Designing a minibinder for sulfurtransferase TusA

The target was sulfurtransferase TusA from Actinomycetes.

Target sequence: MSGGPEVDARGLRCPLPVVRLAAVARELPAGTEVSVLATDPAARHDVPAWARMRGHASTGEELVEPTDGERWWRLTVLLGGRPGPGTTNAAGSPG

Starting binder sequence: EFYFLDFLEEEFSEDVKIIIEEAKDGDVEDALFFLMTLVASSGNKEDADKLIGIVIEFYKEGKISEDTLKEIIEKIEKFLN

The two are predicted to dock like this:
């Protein structure tokens, strides 16, 4: 049962959804799926572009239309290891 | 000293302060990507030109890779041209 972290950035404007996603991603190992929730439609383009720059894979986009609120997107990336200083895999500690 | 950070704080609001915190913690490439998206969203060509200069200075200071420099500049130029 792997529940990837979920970063709630609904209500935040560009570039904050991708900023928050990146901050969480820095703490997670390669192979982790991380999602960001966003109401700003720019995130639909920013998140995949950021993922490509970092060597991550954009693996999902889900539109959610609640009855009593703004629509929002769940954007998911699979962390592939960061270009640059990430030549050594850091083993995650249970915590 | 981060001269471009002073410029950004004067031109942009609290969002810029968050980006500056990212740059201070050593994730400068992410910070510059975030700045690029912010500037492209505004559509301001003067800010885009200033950002290109800032990215080149960061490259000269050894804070970003050549690949990152090329990606950011290409995206800014394509957005504005």
């Amino acid at each position: 049962m792997s529940g990837g972290p979920e970063v709630d950035a609904r209500g935040l404007r560009c570039p904050l959804p991708v900023v928050r996603l990146a901050a969480v991603a820095r703490e997670l190992p390669a192979g982790t799926e991380v999602s960001v929730l966003a109401t700003d439609p720019a995130a639909r383009h920013d998140v995949p572009a950021w993922a490509r720059m970092r060597g991550h894979a954009s693996t999902g986009e889900e539109l959610v239309e609640p009855t009593d609120g703004e629509r929002w997107w769940r954007l998911t990336v699979l962390l592939g290891g960061r270009p640059g200083p990430g030549t050594t895999n850091a083993a995650g500690s249970p915590g | 000293e981060f001269y471009f950070l002073d410029f950004l704080e004067e031109e942009f609001s609290e969002d810029v302060k968050i980006i500056i915190e990212e740059a201070k913690d050593g994730d400068v490439e992410d910070a510059l990507f975030f700045l690029m998206t912010l500037v492209a969203s505004s559509g301001n060509k003067e800010d885009a030109d200033k950002l290109i200069g800032i990215v080149i200075e960061f490259y000269k200071e050894g804070k970003i890779s050549e690949d990152t420099l090329k990606e950011i500049i290409e995206k800014i130029e394509k957005f504005l041209n």

All structures here were predicted, and each binding outcome was scored from a modelled interface rather than measured.

Step 1. D25G/D27E/E29D was predicted to be advantageous and replaced the starting design as the baseline. Binder residue 27, in a loop, switched its salt bridge from the target's R26 to R54. Residue 29 on helix 3, now shorter, gave up its own bridge to that arginine, while G25 only grazed target R26. The binder's S41 and E71 also gained packing on target C14 and A49, respectively. No single mutation could be credited.

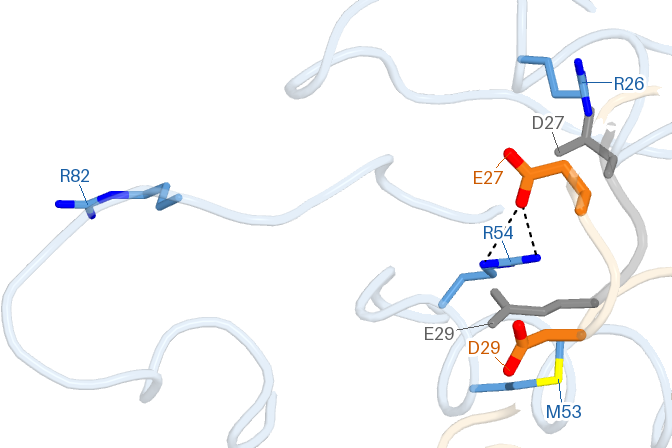
D27E and E29D near target R26, M53 and R54, with old side chains gray, new ones orange and target residues blue. Dashes in these pictures mark polar contacts in a single prediction; the text goes by what most predictions agree on, which may be fewer bonds.

Step 2. For F34I/V55L, the predicted effect was strongly negative, and no reliable binding arrangement emerged. The binder's F34, on helix 3, had covered target V18, V19 and A22, whereas V55 on helix 4 had no stable target contact. Either a smaller side chain on that hydrophobic patch or a disturbance within the binder could have been responsible.

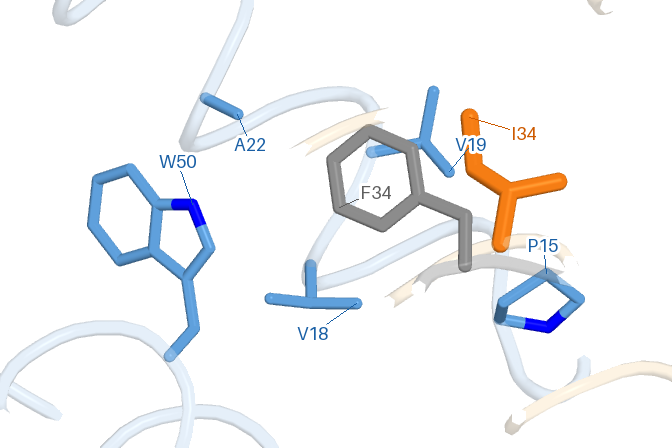
F34I overlaid on the baseline pose, near target P15, V18, V19 and A22.

Step 3. I18H/G25P was far inferior by the score, and the binder could not be placed with confidence. Its I18, on helix 2, had rested against target V19, a greasy surface less suited to polar histidine. Proline may also have restricted a loop conformation that glycine allowed.

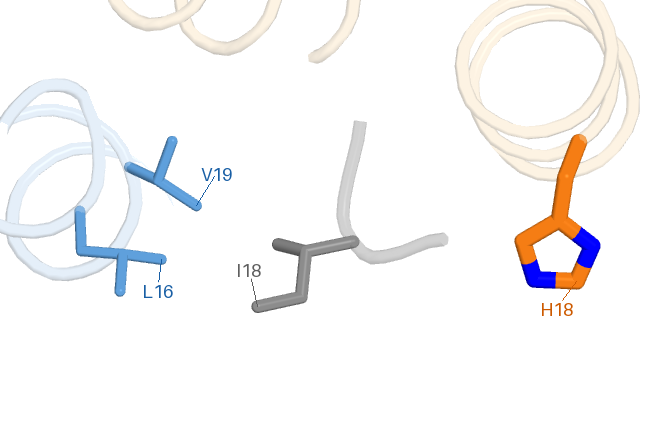
I18H overlaid on the baseline pose, beside target L16 and V19.

Step 4. I19V/F34I/I52R was predicted to be tolerated, with little change, and was not kept. The binder shifted, and its I34 lay on target P15 and V19 instead of V18, V19 and A22. Binder residue 19 lost a faint contact with target P15, and residue 52 stayed clear of the interface. Isoleucine could therefore fit at 34, which cast suspicion on V55L, or the combination, in step 2.

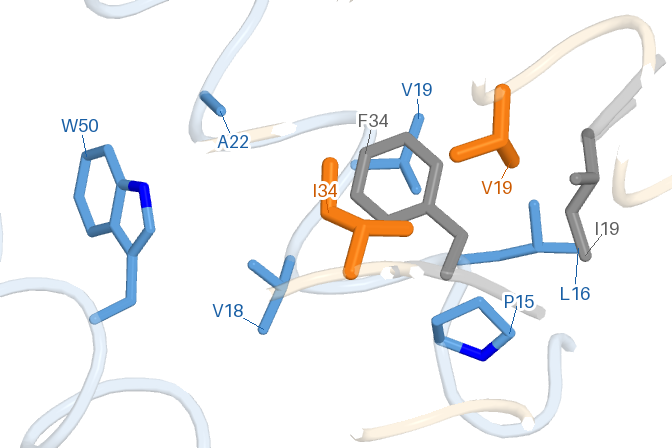
F34I and I19V with target P15, L16, V18, V19 and A22.

Step 5. G25N/F33E/K78R was predicted to diminish binding sharply, leaving no dependable model of the complex. The binder's F33, on helix 3, had nestled among target V18, D46, A49, W50 and M53. Putting a negative charge into this largely hydrophobic site was the likeliest cause, since binder G25 and K78 had only brushed the target, although it was not tested alone.

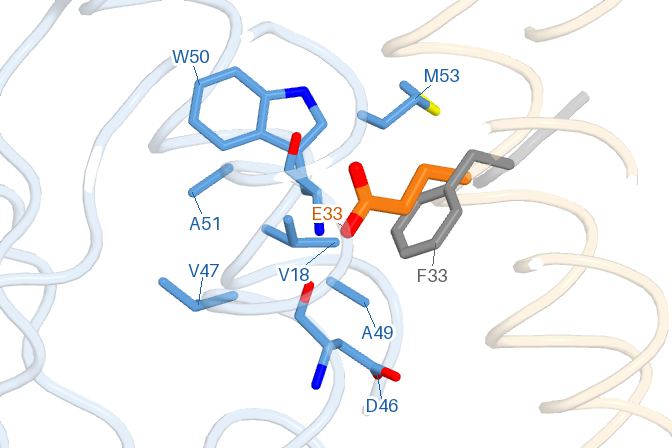
F33E overlaid on the baseline pose, among target V18, D46, A49, W50 and M53.

Step 6. I18F/E27H/E71D was predicted to be severely damaging, and its placement on the target was uncertain. Binder E27 had formed a salt bridge with target R54, and E71 on helix 5 another with R52. Mostly neutral histidine and shorter aspartate may have compromised both, while phenylalanine added bulk where binder I18 had met target V19.

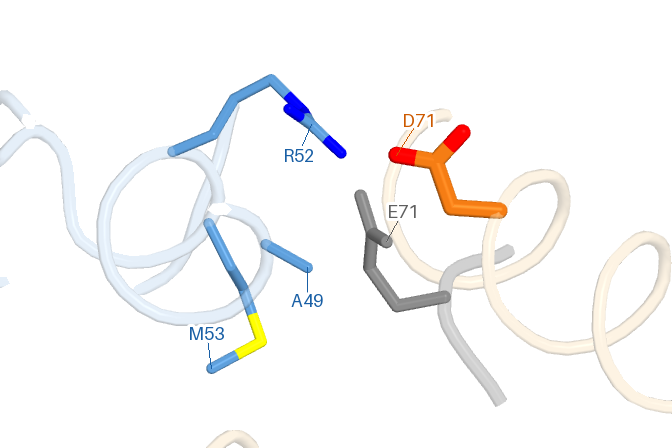
E71D near target A49, R52 and M53.

Step 7. With D30G/F34N, the score fell steeply and no convincing complex formed. The binder's D30 had hydrogen-bonded to target W50 and formed a salt bridge with R54. Glycine could do neither with a side chain and tends to loosen helices, while polar asparagine at 34 was probably a poor partner for the target's valines.

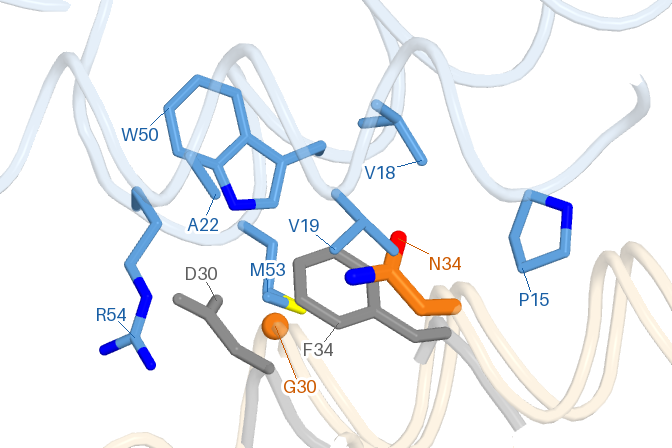
F34N and D30G overlaid on the baseline pose, near target V18, V19, W50 and R54.

Step 8. F34Y/L38R was inferior by the score. Binder Y34 retained the phenylalanine's contacts and added target P15, on which R38 also packed, as leucine had. The binder gained a salt bridge from E22 to target R20 but lost the packing of S41 on C14. Bringing a hydroxyl and a charge to a nonpolar patch may have cost more than the new contacts returned.

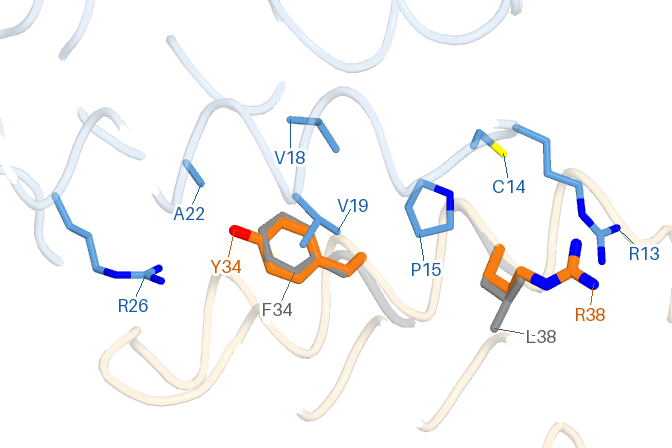
F34Y and L38R beside target P15, V18, V19 and A22.

Step 9. The predicted effect of I18V/E71H was negative. Binder V18 no longer reached target V19, and H71 lost both the salt bridge to target R52 and the packing on A49, R52 and M53. The binder's F33 also drew away from target D46. Both mutations removed contacts, so either could have contributed.

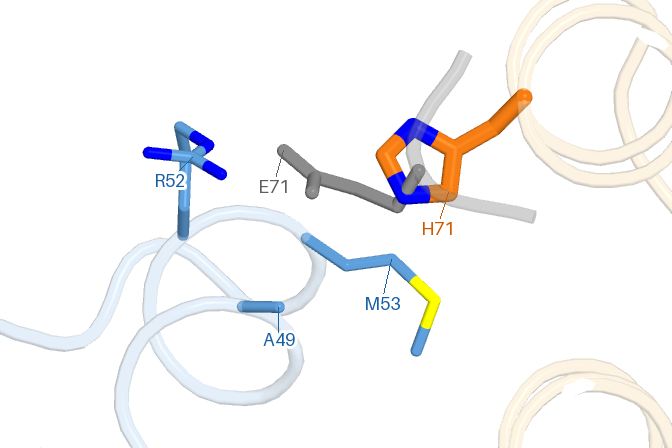
E71H with target A49, R52 and M53.

Step 10. I19V/T37L/K75R was predicted to boost binding and became the baseline. On binder helix 3, T37 had packed only on target D46, but leucine also reached P15 and V18, plausibly a better match for that nonpolar surface. Binder R75 preserved the lysine's salt bridge to target D46, and V19 had no lasting contact. Elsewhere, binder I18 gained target L16, while F33 lost V18 and D46, and S41 lost C14.

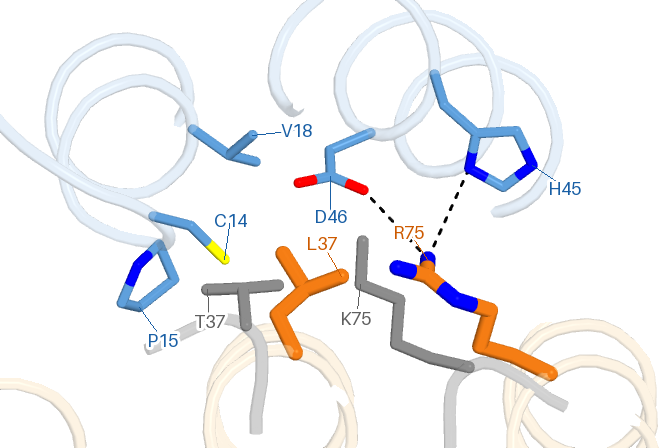
T37L and K75R near target P15, V18, H45 and D46.

Step 11. D29H/E61D/D67Y was predicted to be damaging. Binder H29 packed on target M53, G86 and T87, and Y67 left M53 for P85 and G86. Binder H29 and T68 both hydrogen-bonded to the target's G86 backbone, while residue 61 made no contact. However, binder E71 lost its hold on target R52 and M53, salt bridge included. Contacts with the target's possibly flexible tail seemed a poor exchange.

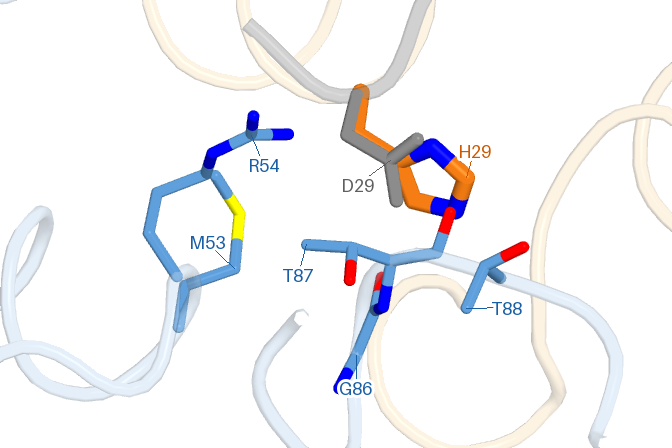
D29H near target M53, R54, G86 and T87.

Step 12. D30N/E71L scored as inferior to the baseline. Binder N30 kept the hydrogen bond to target W50 but merely packed on R54, and L71 touched M53 without engaging R52. Each mutation thus erased a salt bridge to a target arginine, suggesting that charge mattered at one or both positions.

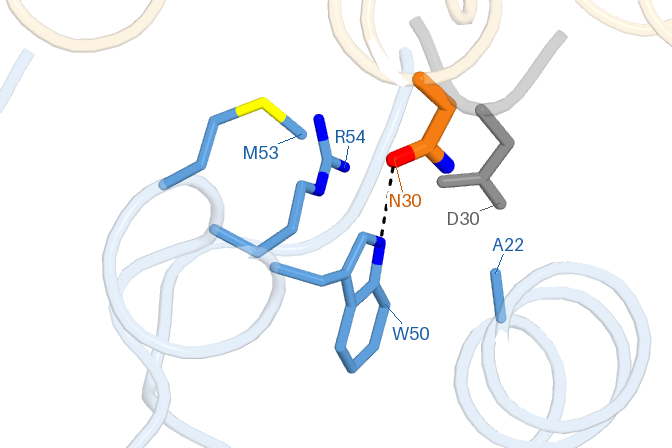
D30N beside target W50, M53 and R54.

Step 13. F34V/S42T/G53A was predicted to be tolerated but brought no clear gain, so the baseline stood. Binder V34 packed on target P15 and V19, much as isoleucine had in step 4, and the neighbouring F33 regained target V18. Binder residues 42 and 53 remained off the interface. An aromatic ring at 34 again appeared dispensable.

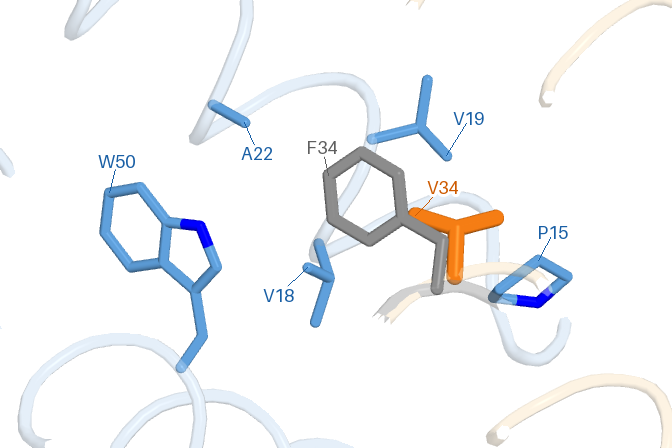
F34V with target P15, V18, V19 and A22.

Step 14. A40I/I52R proved superior by the score and was carried forward. Neither binder position, on helices 3 and 4 respectively, had a steady target contact before or after, and binder D67 lost its packing on target M53. The contacts did not explain the gain, though an effect on the binder's own fold was possible.

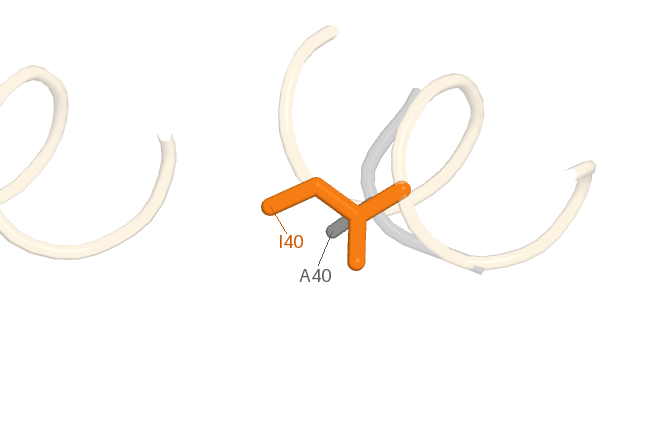
A40I, with no target residue close enough to be drawn.

Step 15. I18L/E71M/R75I was predicted to diminish binding. Binder L18 added target V19 to its contact with L16, and M71 packed on target A49, R52 and M53. Yet the salt bridges from binder 71 to target R52 and from 75 to D46 both vanished, with I75 only skimming A49. Extra hydrophobic contact apparently could not replace these charge pairs.

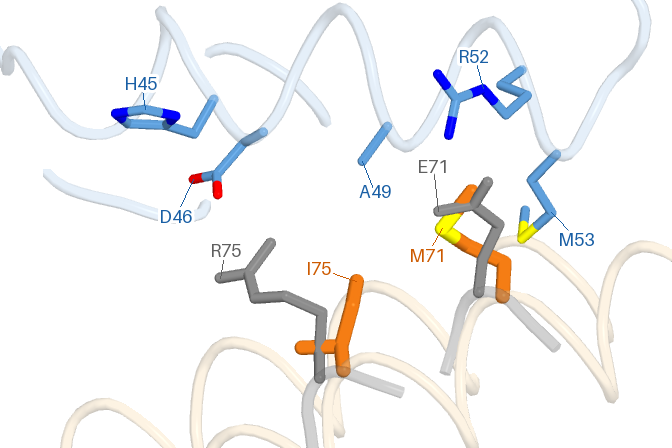
E71M and R75I near target D46, A49, R52 and M53.

Step 16. For G26L/F34I/S41K, the predicted effect was positive, and all three mutations were kept. Leucine gave the binder's loop a side chain that packed on target A22 and A23, where glycine had made no steady contact. Binder I34 settled on target P15 and V19, and K41 formed a new hydrogen bond to the target's C14 backbone. Binder V19, D30 and F33 also gained packing on target L16, R54 and V18, respectively. Given the neutral result of step 4, the new contacts at 26 and 41 were plausible contributors, but neither was isolated.

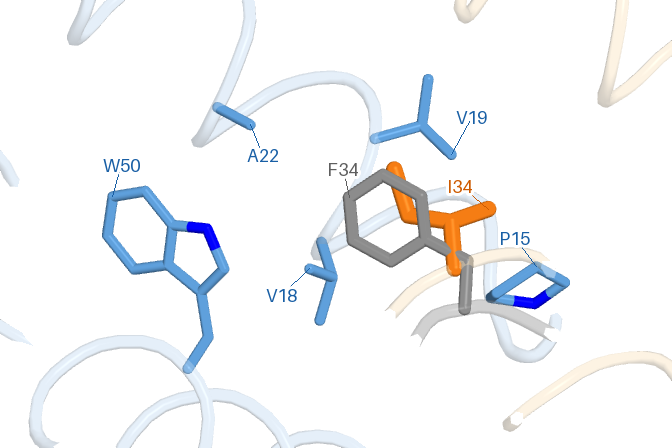
F34I beside target P15, V18, V19 and A22.

The design from step 16 was the best overall, combining the mutations of steps 1, 10, 14 and 16. It was far superior to the start by the score, and its interface was predicted with confidence.

Final binder sequence: EFYFLDFLEEEFSEDVKIVIEEAKGLEVDDALFILMLLVIKSGNKEDADKLRGIVIEFYKEGKISEDTLKEIIERIEKFLN

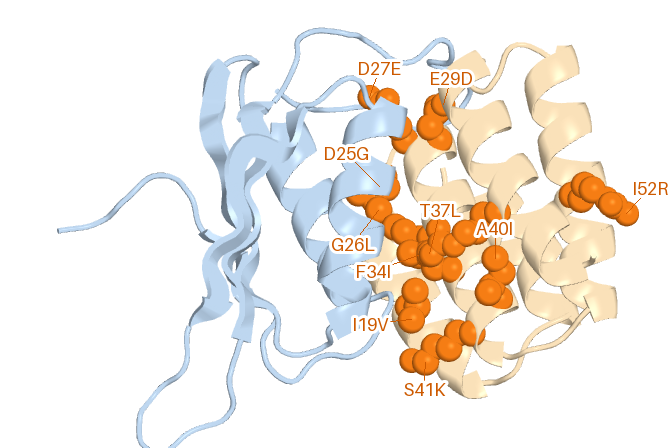
The final complex, with the target pale blue, the binder pale orange and side chains that differ from the start as orange spheres.

For this target, the predictions favored a hydrophobic face on binder helix 3, bordered by complementary charges. Binder F33 sat against target V18, A49, W50 and M53, while I34, L37 and L38 together covered P15, V18 and V19. Position 34 accepted phenylalanine, isoleucine or valine in suitable backgrounds. At the margins, binder V19 met target P15 and L16, L26 met A22 and A23, and K41 bonded to the C14 backbone.

Around that core, the models favored acids facing the target's arginines: binder E27, D29 and D30 toward R54, with D30 also bonding to W50, and E71 toward R52. Binder E22 and D67 added bridges to target R20 and R82, and a basic side chain at 75 paired with target D46. Although the mutations were always tested in groups, the predictions argued against polar or charged replacements at binder 33, 34 and 38, against removing the charges at 30, 71 and 75, and against trading the R52 salt bridge for contacts with the target's tail.